Client: The target is the region 4 type 2 domain of an RNA polymerase sigma factor 70 protein from Actinomycetes: MDEPLLLAEEHRQVLDALARLTPRQREVLVLRYWSELTEAQIAEALGVSRGTVKSTASRALVTLEKLLEAAR

The starting binder is a nanobody: QVKLEESGGGSVQAGGSLRLSCAASGHTSSLYYMGWFRQVPGKEREGVARISVGSGRTWYADSVRDRFTISQDNAKNTVYLQMNSLKLEDTAIYYCTLEDRLSNVFGNNKRVWGQGTQVTVSS

In silico complex, binder last:
Amino acid sequence: MDEPLLLAEEHRQVLDALARLTPRQREVLVLRYWSELTEAQIAEALGVSRGTVKSTASRALVTLEKLLEAAR
Amino acid sequence: QVKLEESGGGSVQAGGSLRLSCAASGHTSSLYYMGWFRQVPGKEREGVARISVGSGRTWYADSVRDRFTISQDNAKNTVYLQMNSLKLEDTAIYYCTLEDRLSNVFGNNKRVWGQGTQVTVSS
């Protein structure tokens, strides 16, 4: 299988799964992985505790894993 | 902090086989690619094989297609590279890699590299 085609298909699956998260979960993951903010920076930007950022990211990642496993 | 430990390198005659292993630890999610690059001294590293951990989807460079097989053992957080029908040009340092899938989707590729393991193919 051609690598660009495989990557495009997997990117689409991830984007679809991201769209199914809660707005806050998606926001935390975008800030962490796209904007590359630390937990402390995300907490400051969102006005929440670092613990809340950590738990929100953890739950979001678990949900993505389940969605991507089901789509396989 | 993600750490990668390669093993299984060594010397083998052309036509022979080797199996490389790479154990990952310290990662925070199961959303990642693992793979192998190789480097001949003085040349750029080149991709050899990649697997989407979990789903098991694979990719291979044309130069190794049908001779190399990448596989995973998720219970051990380990990927393997089975290298069959080895050729002189397969001689290189082989590096295990790990990439976060979310970072990759957003274009922020943060590839982690192992220390490398030497593979030497002789006639």
């Amino acid at each position: 299988m051609d690598e660009p085609l495989l990557l495009a298909e997997e990117h689409r699956q991830v984007l679809d799964a991201l769209a199914r998260l809660t707005p806050r979960q998606r926001e935390v993951l975008v800030l962490r992985y796209w904007s590359e903010l630390t937990e402390a920076q995300i907490a400051e930007a969102l006005g929440v505790s670092r613990g809340t950022v950590k738990s929100t990211a953890s739950r979001a990642l678990v949900t993505l894993e389940k969605l991507l496993e089901a789509a396989r | 902090q993600v750490k990668l430990e390669e093993s299984g390198g060594g010397s083998v005659q052309a036509g022979g086989s080797l199996r490389l292993s790479c154990a990952a630890s310290g990662h925070t999610s199961s959303l990642y690619y693992m793979g192998w690059f190789r480097q001949v001294p003085g040349k750029e590293r080149e991709g050899v094989a990649r697997i989407s951990v979990g789903s098991g989807r694979t990719w291979y460079a044309d130069s190794v297609r049908d001779r190399f097989t990448i596989s995973q053992d998720n219970a051990k957080n380990t990927v393997y590279l089975q290298m069959n029908s080895l050729k002189l040009e397969d001689t290189a340092i082989y590096y295990c890699t790990l990439e976060d899938r979310l970072s990759n989707v957003f274009g922020n590729n943060k590839r982690v590299w192992g220390q490398g393991t030497q593979v030497t193919v002789s006639s």

How does it sit?

Consultant: All structures and binding changes here are computed, with no measurement to confirm them. Numbering runs sequentially along each chain. The nanobody covers a mostly helical surface. CDR1 reaches target L64, E65 and L68, while CDR2 meets target E3, E9 and E10. In CDR3, L102, V105 and F106 cover a hydrophobic patch including target V14, L15, L18, Y33 and W34.

Client: Binder R50, in CDR2, forms a salt bridge with target E3 and rests against L7. Is R50F enhancing, neutral or detrimental?

Consultant: Strongly detrimental, by prediction. The mutant finds no reliable pose. Phenylalanine cannot pair with target E3, so the charge probably matters.

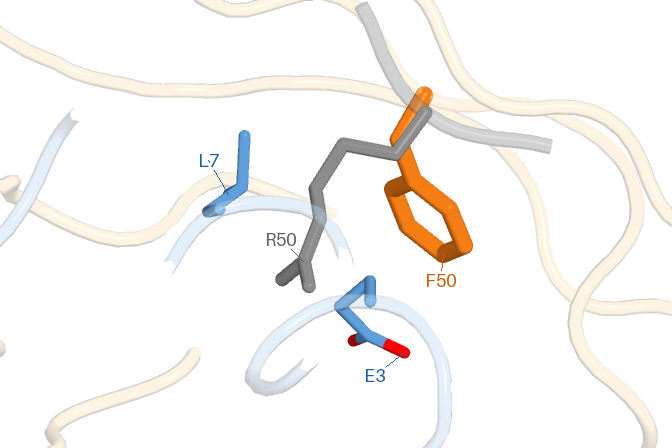
R50F near target E3 and L7, with the old side chain gray, the new one orange and target residues blue. Each close-up shows one of several predicted models, with close polar atoms joined by dashes; the discussion ignores those that don't recur across predictions.

Client: Binder G54, in CDR2, hydrogen-bonds through its backbone to target R72. Could G54N weaken the interaction?

Consultant: Unlikely; it should strengthen it, and this mutant becomes the current lead. N54 only grazes target E65, L68 and E69, and binder S52 loses its bond to target E10. A small amide may suit this acidic edge, but the contacts don't explain the gain.

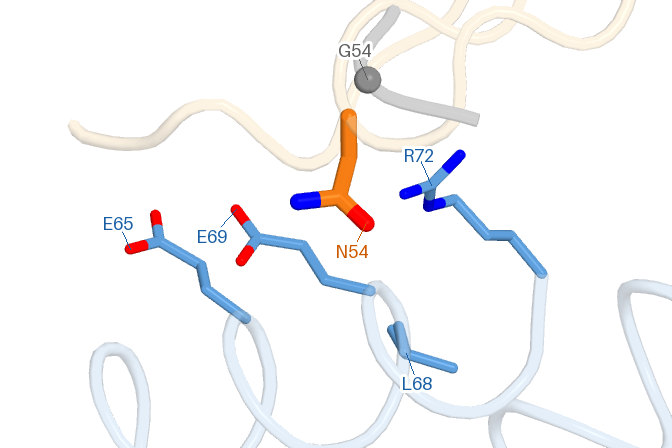
G54N with target E65, L68, E69 and R72.

Client: Binder L31, in CDR1, nestles against target L64, E65 and L68. Is L31Y a stronger binder than the current lead?

Consultant: No, it is predicted to be much weaker, with no dependable placement. Leucine seems to fit those target leucines in a way the larger, more polar tyrosine cannot.

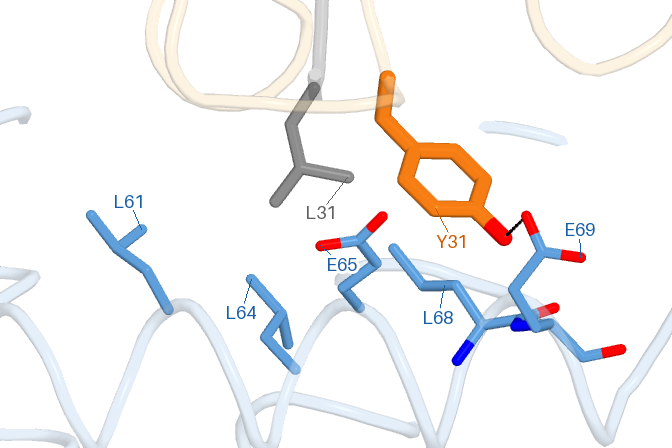
L31Y with target L61, L64, E65, L68 and E69.

Client: Binder S29, in CDR1, just brushes target E65. How would you classify S29V?

Consultant: Detrimental in the prediction. Valine makes only glancing contact with target L61 and E65, while binder S30 loses its backbone bond to that glutamate. The branched side chain may shift the loop.

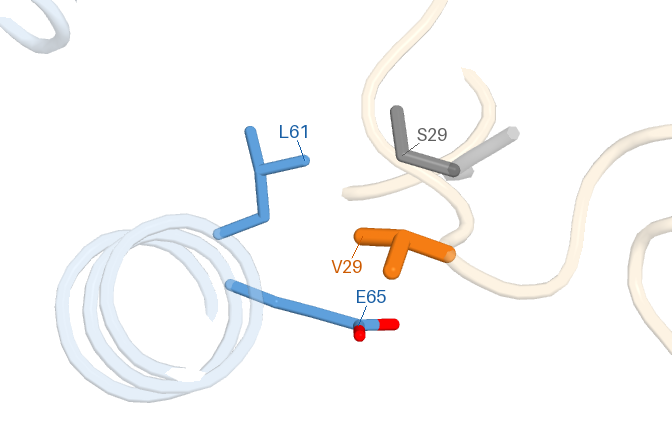
S29V beside target L61 and E65.

Client: Binder Y33, in CDR1, lies against target L7 and E10 and hydrogen-bonds to the latter. Binder R57, in CDR2, skims target L6, E9, E10 and Q13. Could Y33E with R57N weaken binding?

Consultant: Yes, it likely weakens it greatly. Binder N57 bonds to target E10, but binder E33 puts a negative charge beside that same glutamate. Bonds from binder S30 to target E65 and binder N104 to target H11 disappear. Repulsion is plausible, though either replacement could contribute.

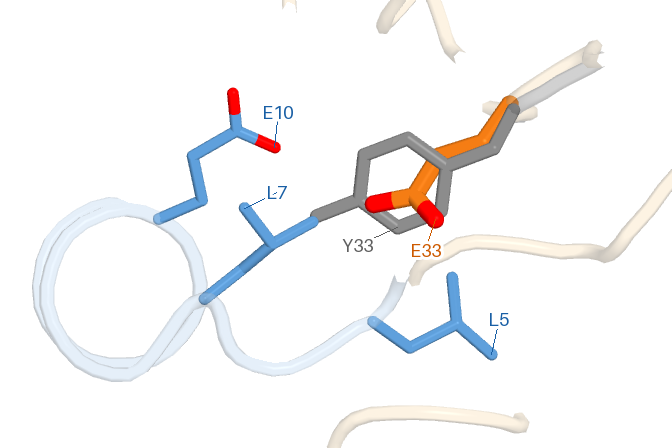
Y33E with target L5, L7 and E10.

Client: Back to binder L31, against target L64, E65 and L68. Does L31E outperform the current lead?

Consultant: No, expected binding is far weaker, and the pose is uncertain. Glutamate would bring charge to a greasy spot next to target E65. Together with tyrosine, this suggests a need for a compact hydrophobic residue.

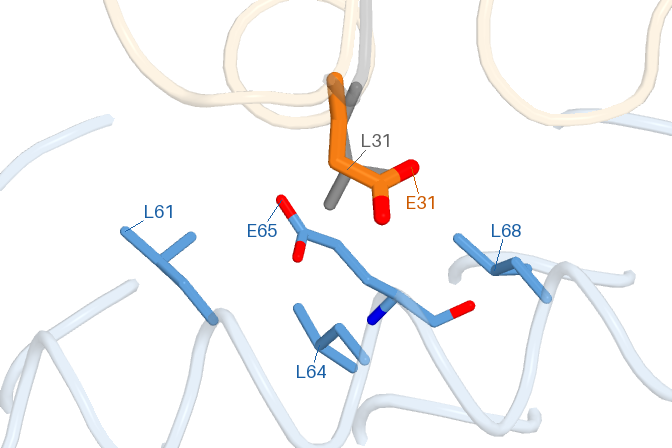
L31E laid onto the earlier design's pose, with target L61, L64, E65 and L68.

Client: Binder S52, in CDR2, now only grazes target E10. Enhancing, neutral or detrimental for S52N?

Consultant: Enhancing, as modelled, so it joins G54N in the current lead. N52 hydrogen-bonds to target E10, probably because the amide reaches farther than serine's hydroxyl. The gain comes despite binder N104 losing its bond to target H11.

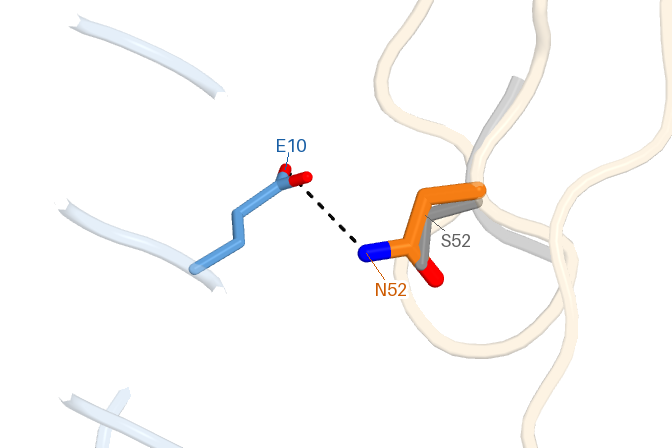
S52N beside target E10.

Client: Binder S29 now leans on target L61, while G56 in CDR2 has no lasting contact. Could S29D with G56D hurt?

Consultant: Unlikely; predicted binding stays similar, and neither is kept. Neither aspartate engages the target consistently, which may be why their charges are tolerated.

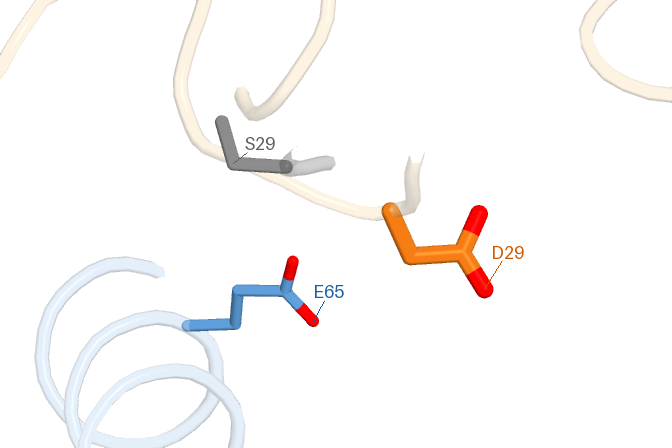
S29D near target E65, with the old binder laid onto the new pose.

Client: With binder S29 still against target L61, is S29H stronger than the current lead?

Consultant: No, it is computed to be equivalent and is not adopted. Histidine keeps the L61 contact. Binder R101 gains a bond to the backbone of target E10 while binder L102 leaves target L18, perhaps an even trade.

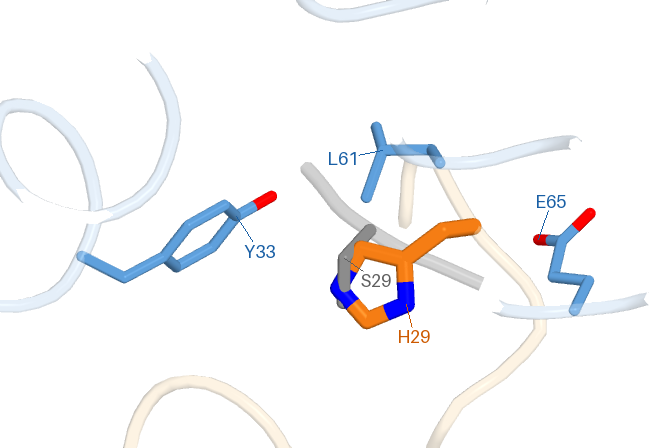
S29H with target Y33, L61 and E65.

Client: Binder R101, in CDR3, lightly touches target E10, V14 and L68. Where does R101K fall?

Consultant: It is predicted to be detrimental, although lysine settles against target V14 and binder N104 regains its bond to target H11. Arginine's broader hydrogen-bonding group may matter, but the contacts leave the loss unexplained.

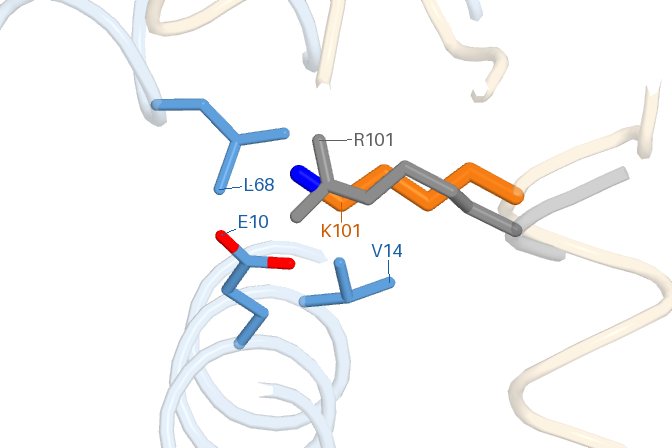
R101K with target E10, V14 and L68.

Client: Binder S30, in CDR1, hydrogen-bonds to target E65. Could S30G weaken the interaction?

Consultant: Unlikely; it should stay similar, and serine remains. Glycine hardly reaches target E65, but binder Y33 gains contact with target E10 and binder R101 bonds to that residue's backbone, possibly compensating.

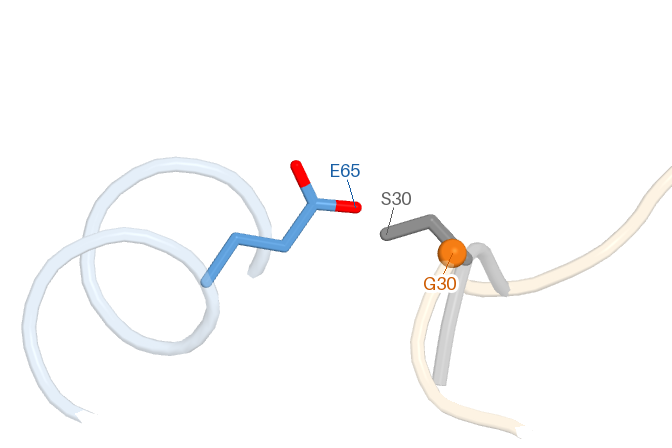
S30G beside target E65.

Client: Binder T28, in CDR1, grazes target R32, Y33 and L61. Binder N108, in CDR3, bonds to the backbone of target Y33 and W34 and rests on E36. Is T28P with N108V stronger?

Consultant: No, weaker by prediction. Proline keeps the same faint contacts, while valine only skims asparagine's partners. Binder R101 gains its bond to target E10's backbone. Losing the amide's bonds is a likely cost, though proline's share cannot be separated.

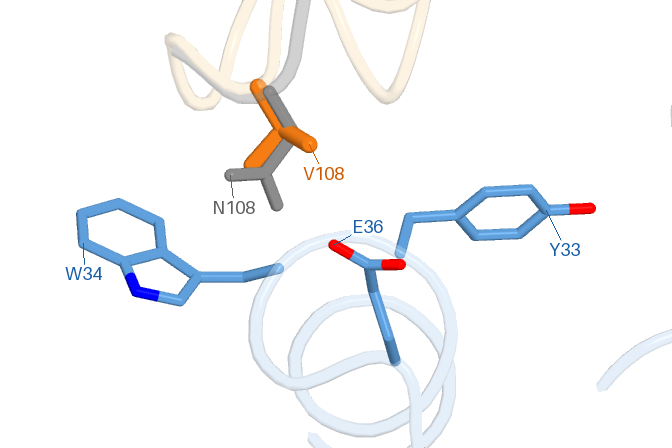
N108V with target Y33, W34 and E36.

Client: Binder S29 rests on target L61. Binder S55, in CDR2, lies against target R72 and bonds to it through the backbone. Classify S29N with S55Q.

Consultant: Enhancing in the calculation, and both enter the current lead. N29 just brushes target Y33, L61 and E65. Q55 bonds to target Q13 and the backbone of L68, and lies along L68 and R72. Binder N54 and R101 gain bonds to the backbones of target E65 and E10, respectively. Glutamine's reach across two helices could explain the gain, but neither replacement is tested alone.

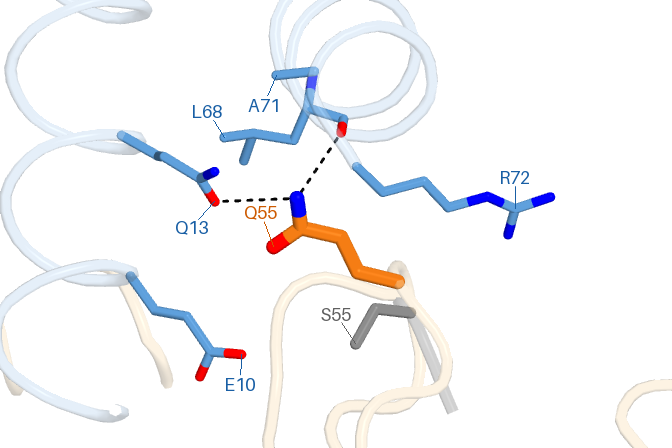
S55Q with target E10, Q13, L68, A71 and R72.

Client: Binder N54 now bonds to target E69 and the backbone of E65, while S103 in CDR3 grazes target Y33. Could N54F with S103A weaken binding?

Consultant: Yes, it likely does, so both are dropped. Alanine still grazes target Y33, and phenylalanine covers target E65, L68 and E69 without hydrogen bonds. Binder N29, R57 and N108 gain polar contacts, but binder S30 and L31 lose contacts with target E65, and binder Q55 its packing against target L68. The ring may disturb its neighbours, though alanine could contribute.

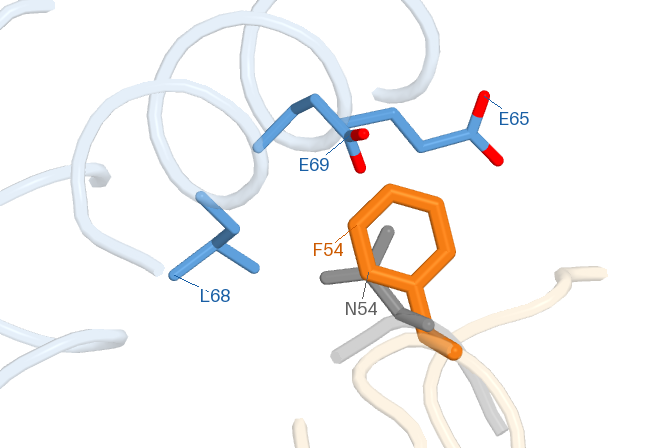
N54F with target E65, L68 and E69.

Client: Is N54Y alone, replacing that same partner of target E65 and E69, stronger than the current lead?

Consultant: No, it is modelled as weaker. Tyrosine rests on target L68 without either bond. Binder N29 gains a bond to target Y33, but binder S30, N52 and L102 lose links to target E65, E10 and L18, respectively. Both aromatic mutants suggest that a small amide fits better here.

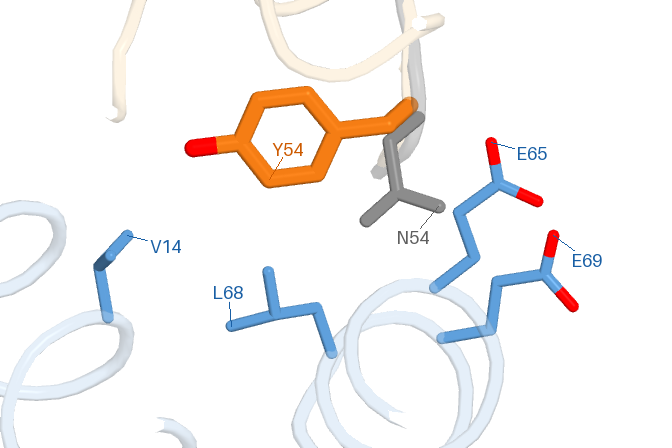
N54Y with target V14, E65, L68 and E69.

Client: Binder N52 hydrogen-bonds to target E10, and binder R57 now forms a salt bridge with it. What is the effect of N52H with R57Q?

Consultant: Severely detrimental, the predictions say. Histidine bonds to and presses against target E10, but glutamine makes no stable contact. Binder Y33 loses target L7 and E10, and binder R50 also leaves L7. Crowding by histidine, the missing positive charge, or both could be responsible.

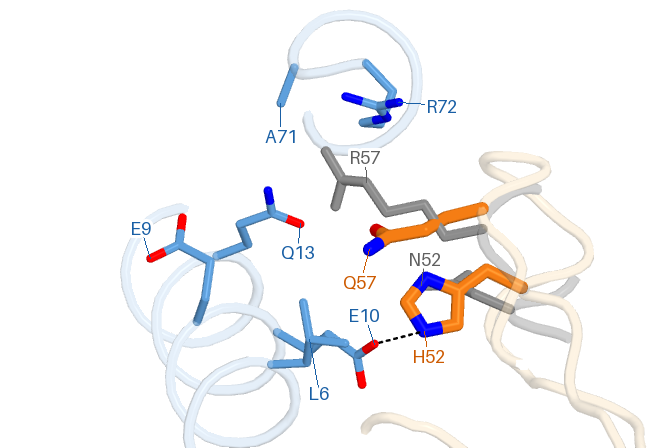
N52H and R57Q with target L6, E9, E10, Q13, A71 and R72.

Client: Binder Y33 rests on target L7 and bonds to E10. Could Y33S weaken the interaction?

Consultant: Unlikely; predicted binding is about the same, so the current lead stands. Serine has no persistent contact, and binder R57 loses its salt bridge, while binder N52 moves against target E10. The ring seems dispensable, so the earlier Y33E with R57N loss more likely reflects added negative charge or the removed arginine.

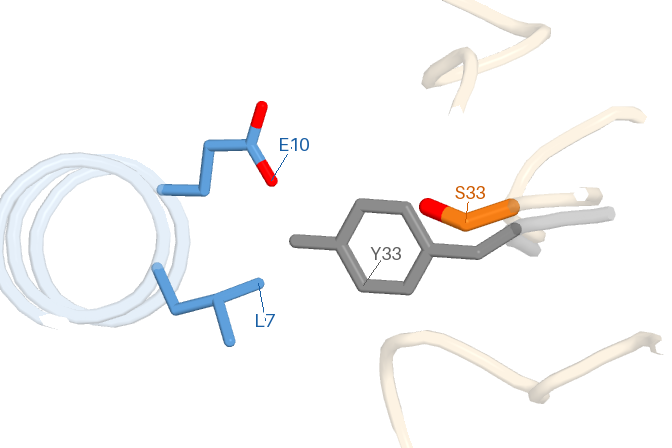
Y33S with target L7 and E10.

Client: Which design is best overall?

Consultant: The one carrying S29N, S52N, G54N and S55Q. It has a confidently modelled interface and is predicted to bind far better than the start: QVKLEESGGGSVQAGGSLRLSCAASGHTNSLYYMGWFRQVPGKEREGVARINVNQGRTWYADSVRDRFTISQDNAKNTVYLQMNSLKLEDTAIYYCTLEDRLSNVFGNNKRVWGQGTQVTVSS

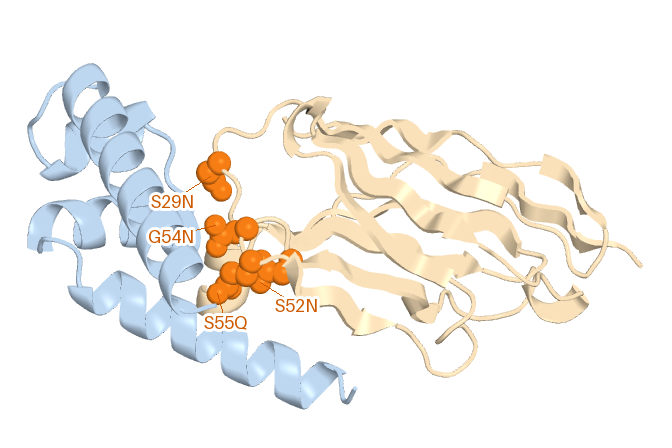
The final complex, with the target pale blue, the binder pale orange and side chains that differ from the start as orange spheres.

Client: What does this target want from a binder?

Consultant: The predictions favor polar partners for its glutamates and well-fitted hydrophobic residues for its leucines. On the binder, that means R50 facing target E3, a compact L31 against target L64, and asparagines at 52 and 54 for target E10 and E69. Arginine is preferred to lysine at 101. Q55, R57 and N108 look useful, though their evidence comes from paired replacements. Binder L102, V105 and F106 cover the hydrophobic patch and K110 pairs with target E36, but these are untested.

Binder positions 30 and 33 tolerate smaller residues, and 29 accepts several polar ones. The predictions argue against valine at 29, aromatics at 50 and 54, tyrosine or glutamate at 31, and probably negative charge beside target E10.